Biochemist: The binder covers a surface made mostly of strands and loops on a DUF995 domain-containing protein from Pseudoruegeria.

The target is: MKAILAAVLALAPATGFAAEWKTLGENEILAVLAGASVEYIAARQEFLSSGDTIWDTGEKQLGHWTVNGGKYCSQWPPSSEITCYTVEQMVEDESRIRFTDPQGKVSNGRITGRK

The starting minibinder, our first parent, is: QTAAEKAIEMWDKGKDAYKELVKLVGGKSKEIIKQAQAIVSKYQGNQEKAYKLLEEMIEEVRKAQQ

Computed backbone of the complex, before any changes:
Amino acid sequence: MKAILAAVLALAPATGFAAEWKTLGENEILAVLAGASVEYIAARQEFLSSGDTIWDTGEKQLGHWTVNGGKYCSQWPPSSEITCYTVEQMVEDESRIRFTDPQGKVSNGRITGRK
Amino acid sequence: QTAAEKAIEMWDKGKDAYKELVKLVGGKSKEIIKQAQAIVSKYQGNQEKAYKLLEEMIEEVRKAQQ
Repeated sequence: MKAILAAVLALAPATGFAAEWKTLGENEILAVLAGASVEYIAARQEFLSSGDTIWDTGEKQLGHWTVNGGKYCSQWPPSSEITCYTVEQMVEDESRIRFTDPQGKVSNGRITGRK
Repeated sequence: QTAAEKAIEMWDKGKDAYKELVKLVGGKSKEIIKQAQAIVSKYQGNQEKAYKLLEEMIEEVRKAQQ
């Protein structure tokens, strides 16, 4: 009579266990990001169709972005390092996206506008 | 409240807390803002904790401004 593991879950509010996320393929990432404005908790990012991107924390930083191998990739001068991220979109709210870097660090954003 | 609604709420609260902190320091303390950015970066996978830590920073700044 002891569903101890289930009992722990039953202490949660009567909601689902987690938001659902869809991993975006290369064409989907391009369609979602090109021309988009994305808000993060402590920053804003503009994705220009030109392949430029602007990171804004009160000071703007210009970088370059592309989609390669099913991932969003960016490079932020003066560094030549290219970092690529898996991109996911929330099933329940298509304005919500998240990026996961090679170390598993997640960045949550909200699309607030386009072009 | 669904899990998606809770996740959205915690992100929104974290964003609001960050904005309030920036307003309180008025851009005069880059150290405090960098500390807040580090908290957000460290706890991006735990948005509720990020929000609560930002609220604690707000309380500390408000006390220091008394």

Structural biologist: Its first helix lies across that surface, with W11 against target E39, Y40, I41, N108 and R110. Every structure and outcome here is computed rather than measured.

Biochemist: True or false: A to P at position 4 with I to P at position 8 is predicted to favor binding.

Structural biologist: False; predicted binding falls sharply. In the parent, A4 rests on target E92, and I8 on target M90, D93 and R96. The variant has no reliable docking. Proline lacks a backbone NH and may disrupt this first helix.

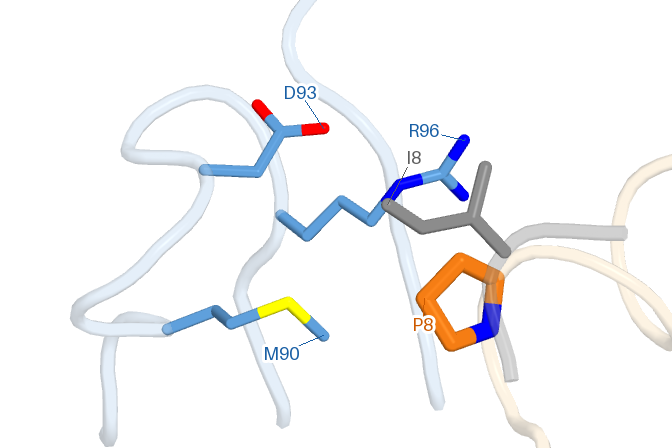
I to P at position 8 beside target M90, D93 and R96, with old side chains gray, new ones orange and target residues blue. Throughout, dashed lines are the polar contacts of just the one model drawn; a bond that most other predictions lack is treated as absent in the text.

Biochemist: Does D to R at position 12 with L to F at position 54 improve predicted binding?

Structural biologist: No, it declines steeply, and no convincing complex forms. D12 makes a salt bridge with target R96, which arginine would probably repel. L54, in the third helix, only grazes target I41, but could share the blame.

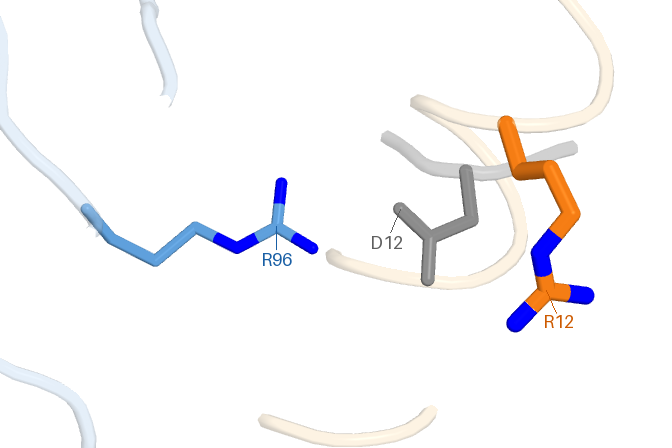
D to R at position 12, with target R96.

Biochemist: Statement: K to S at position 15 with Y to F at position 18 would impair predicted recognition. True?

Structural biologist: True, severely; the binder's placement becomes uncertain. K15 pairs with target E39, hydrogen-bonds to the target Y40 backbone and touches I41, while Y18 covers target I41 and A42. Serine loses reach and charge, phenylalanine a hydroxyl, and either could matter.

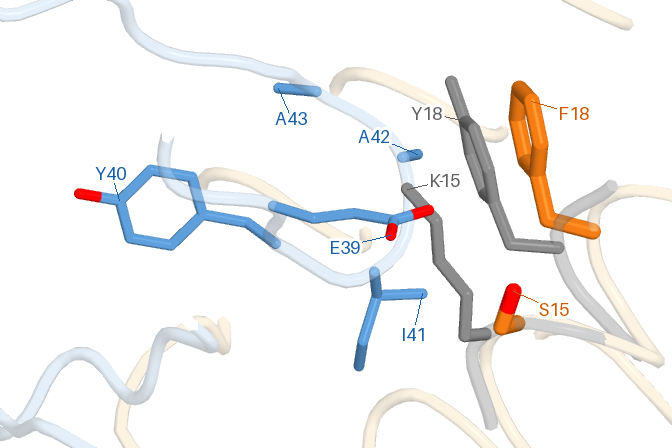
K to S at position 15 and Y to F at position 18, with target E39 through A43.

Biochemist: Is the binder improved by Q to T at position 1 with V to K at position 40?

Structural biologist: It appears not; modelled binding is much worse, with no dependable pose. Q1 has no lasting contact, whereas V40, in the second helix, sits against target I41 and A42. A charge may suit that nonpolar spot poorly, though the edits aren't separated.

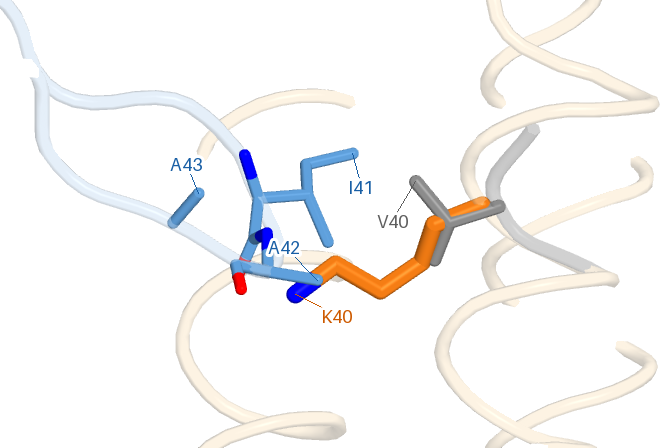
V to K at position 40, overlaid on the parent's pose, with target I41, A42 and A43.

Biochemist: Would ordering Q to R at position 1 with I to V at position 8 give me a better binder?

Structural biologist: No, a worse one is predicted. Position 1 still holds nothing. The shorter V8 keeps target M90 and R96 but loses D93, so it may fill its site less well, although the arginine could also contribute.

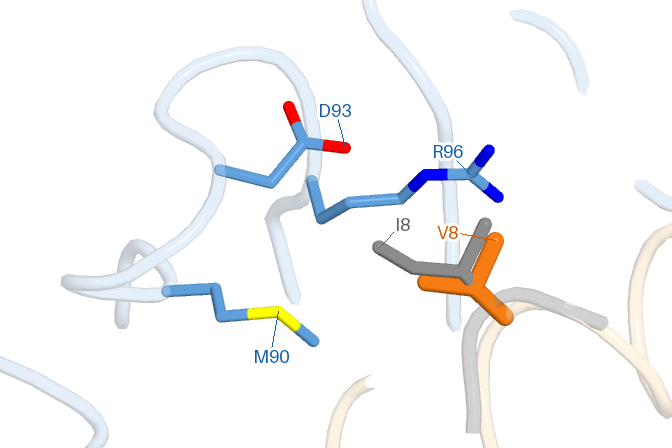
I to V at position 8, with target M90, D93 and R96.

Biochemist: True or false: K to V at position 15 should favor binding.

Structural biologist: False; it is predicted to disfavor it. Valine keeps target I41 but loses the E39 salt bridge and the Y40 backbone bond. Binder K19 takes over E39, though close to the positive target R44, and W11 gains target G109. Apparently neither makes up the loss.

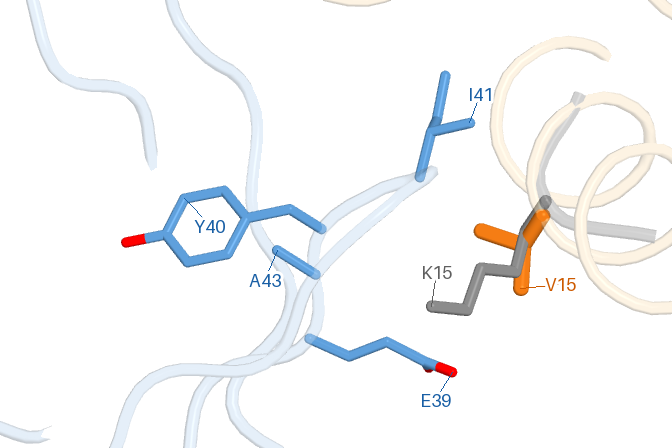
K to V at position 15, with target E39, Y40, I41 and A43.

Biochemist: Does A to R at position 3 with A to F at position 4 improve computed binding?

Structural biologist: No, it drops drastically, leaving no trustworthy pose. The parent's A3 nestles against target G16, F17 and A18, and A4 against target E92. One or both large replacements may simply not fit.

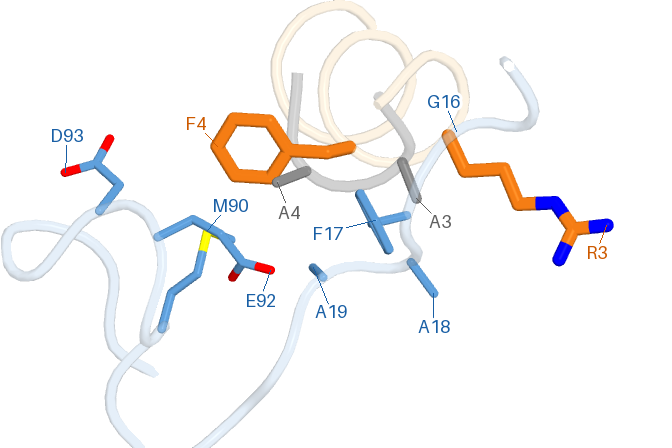
A to R at position 3 and A to F at position 4, with target G16 through A19, M90 and E92.

Biochemist: Statement: Q to R at position 1 with T to V at position 2 would impair recognition. True?

Structural biologist: True, as predicted. T2 only brushes target T15, neither new residue makes a stable contact, and A3 loses target A18. This terminal loop may help position the first helix.

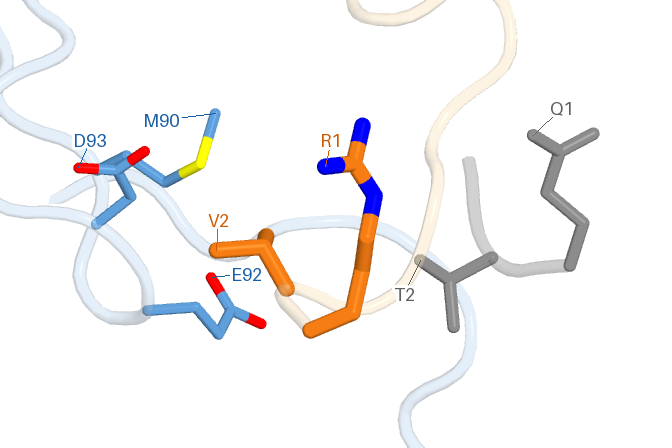
Q to R at position 1 and T to V at position 2, with the parent overlaid on the new pose, near target M90, E92 and D93.

Biochemist: Is the binder improved by V to I at position 40?

Structural biologist: It appears not; predicted binding worsens greatly, and the docking is unreliable. Isoleucine is just one carbon larger, which suggests that valine's fit against target I41 and A42 leaves little spare room.

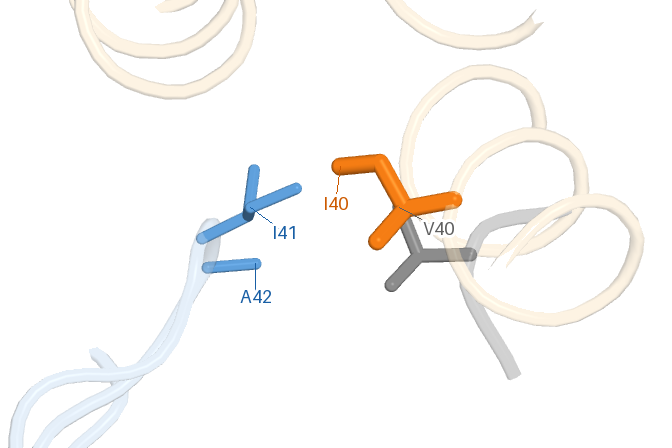
V to I at position 40, with target I41 and A42.

Biochemist: Would ordering T to Y at position 2 give me a better binder?

Structural biologist: No, a far worse one by prediction. Tyrosine skims target A18 instead of T15, while A3 loses A18 and binder Q44 loses its backbone hydrogen bond to target N108. Threonine often caps a helix, so replacing it might shift the binder.

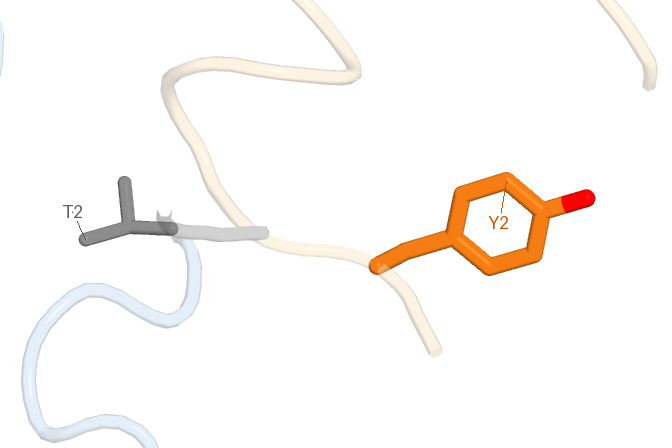
T to Y at position 2, with the parent overlaid on the new pose and no target residue close enough to draw.

Biochemist: True or false: K to L at position 15 with L to W at position 54 is expected to favor binding.

Structural biologist: False; it strongly disfavors modelled binding, and no clear pose emerges. Leucine cannot make lysine's bonds to target E39 and Y40, and tryptophan may crowd the binder near target I41. Their shares are unknown.

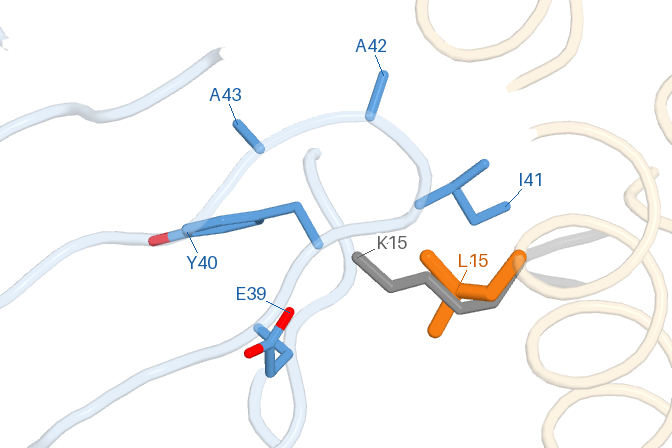
K to L at position 15, overlaid on the parent's pose, with target E39 through A43.

Biochemist: Does A to K at position 4 improve predicted binding?

Structural biologist: No, it declines sharply. Lysine adds a salt bridge to alanine's partner, target E92, and reaches target E20 and M90, but A3 loses target A18. Perhaps the long side chain displaces the helix tip; the contacts hardly explain so large a fall.

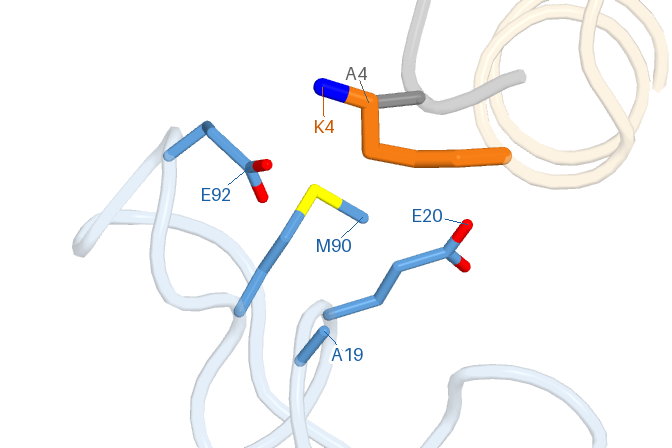
A to K at position 4, with target A19, E20, M90 and E92.

Biochemist: Statement: G to R at position 14 with Y to N at position 18 would impair predicted recognition. True?

Structural biologist: True, badly, with no credible complex. G14 lies just beside target I41, where arginine may be too bulky, and asparagine lacks the ring that covers target I41 and A42. Either could be responsible.

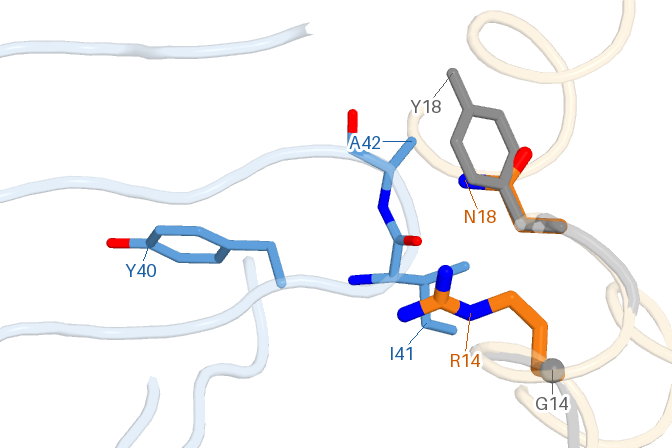
G to R at position 14 and Y to N at position 18, overlaid on the parent's pose, with target Y40, I41 and A42.

Biochemist: Is the binder improved by A to P at position 3?

Structural biologist: It appears so; predicted binding improves, and this variant becomes the parent. Proline touches the same target G16, F17 and A18, so the contacts don't explain the gain. It is often comfortable at the start of a helix and may stiffen this end.

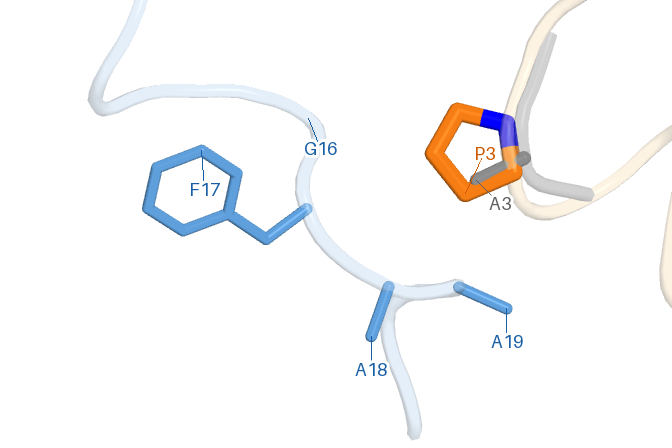
A to P at position 3, with target G16 through A19.

Biochemist: Would ordering I to F at position 8 with G to M at position 14 give me a better binder?

Structural biologist: No, the prediction is much worse. F8 keeps target M90 and R96, trading D93 for W21 and N108, and M14 presses on target I41. Meanwhile P3 loses target A18, A4 loses target A19, and Q44 loses its hydrogen bond to target S107. The added bulk may disturb the fit.

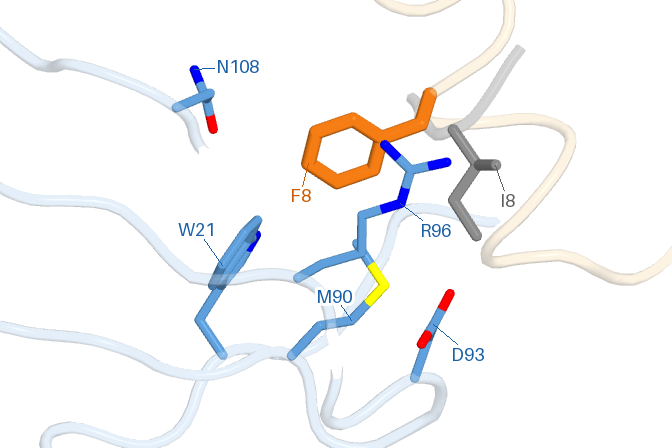
I to F at position 8, with target W21, M90, D93, R96 and N108.

Biochemist: True or false: D to S at position 12 should favor binding.

Structural biologist: False; computed binding weakens greatly. Serine gives up the salt bridge to target R96 and finds no other partner, and W11 loses its packing against target N108. This lone edit suggests the charge pair is important.

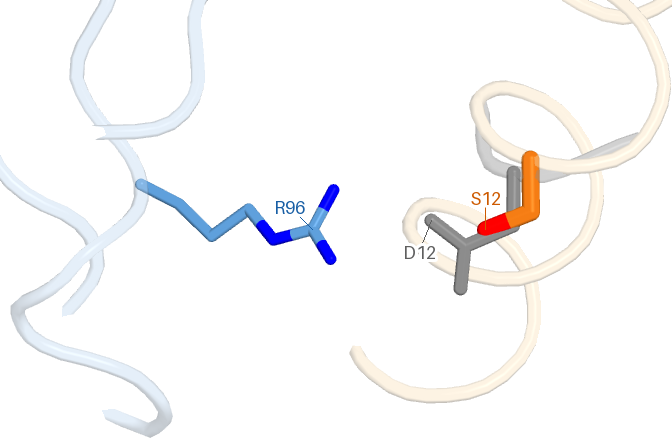
D to S at position 12, with target R96.

Biochemist: Does K to Y at position 15 improve modelled binding?

Structural biologist: No, it declines. Tyrosine hydrogen-bonds to target E39 and lies against E39 and I41, but the salt bridge and the bond to the target Y40 backbone are gone. A neutral donor seems an incomplete substitute.

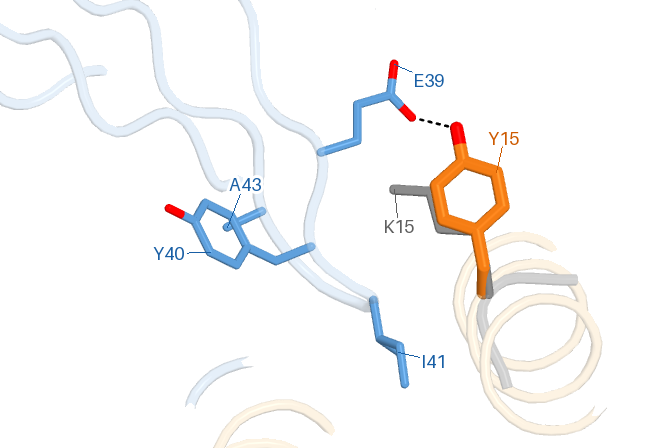
K to Y at position 15, with target E39, Y40, I41 and A43.

Biochemist: Statement: K to R at position 15 with Q to T at position 44 would impair recognition. True?

Structural biologist: Not true; predicted recognition improves, and both edits enter the parent. Arginine keeps lysine's contacts and adds a hydrogen bond to the target I41 backbone, despite approaching the positive target R44. In the binder's loop, T44 still touches target V106 and bonds to its backbone, replacing glutamine's bond to target S107. Both backbone bonds may help, but neither edit can claim the credit alone.

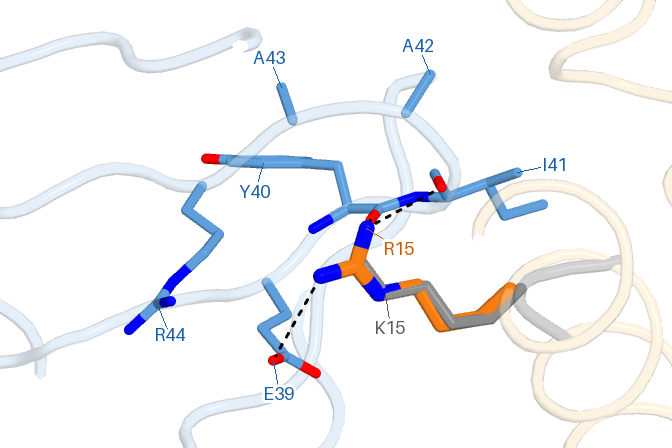
K to R at position 15, with target E39 through R44.

Biochemist: Is the binder improved by Q to L at position 47?

Structural biologist: It appears not; predicted binding is about the same, so the parent stays. Glutamine, in the third helix, only grazes target N108, and leucine grazes N108 and I41. Binder S41 gains a backbone hydrogen bond to target K105, without evident benefit. Position 47 seems peripheral.

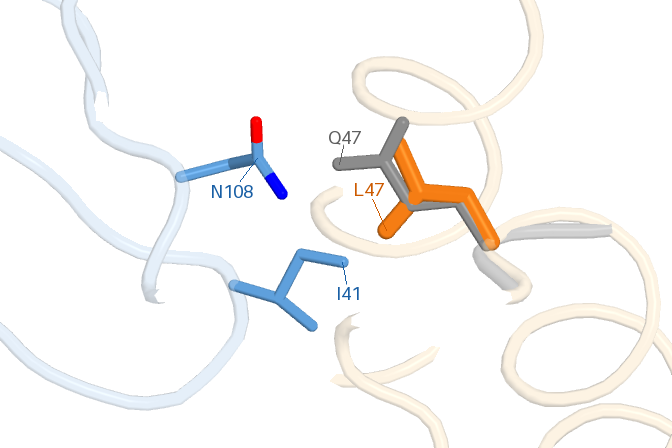
Q to L at position 47, with target I41 and N108.

Biochemist: Which design is best overall?

Structural biologist: The one carrying A to P at position 3, K to R at position 15 and Q to T at position 44. Its interface is confidently modelled, and its predicted binding is far better than the start's.

Its sequence is: QTPAEKAIEMWDKGRDAYKELVKLVGGKSKEIIKQAQAIVSKYTGNQEKAYKLLEEMIEEVRKAQQ

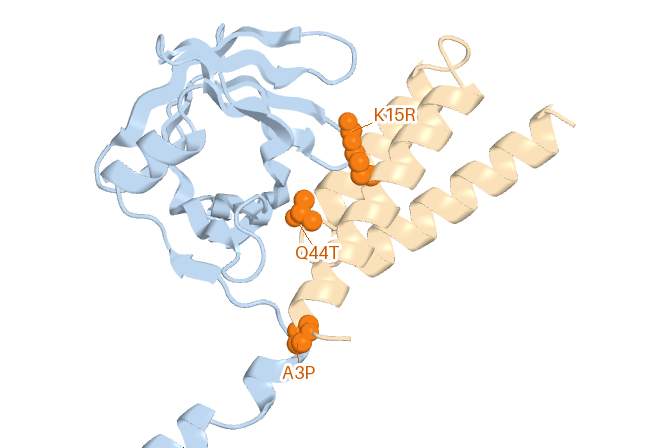
The final complex, target pale blue and binder pale orange, with side chains that differ from the start as orange spheres.

Biochemist: So what does this target want from a binder?

Structural biologist: The predictions favor a closely fitted first helix: proline at position 3 against target G16 through A18, alanine at 4, and isoleucine at 8 against target M90, D93 and R96. They also favor an acidic residue at 12 for target R96, and a long, positive one at 15 that reaches target E39 and the neighboring backbone.

Binder Y18 and V40 cover target I41 and A42, while S41 and T44 hydrogen-bond to target K105 and V106. W11 is central, though no variant tests it.

The predictions argue against losing either salt bridge, enlarging positions 4 or 40, or replacing T2, and, less certainly, against bulk at 8 and 14. Extra contacts seem to count for little when they cost existing ones.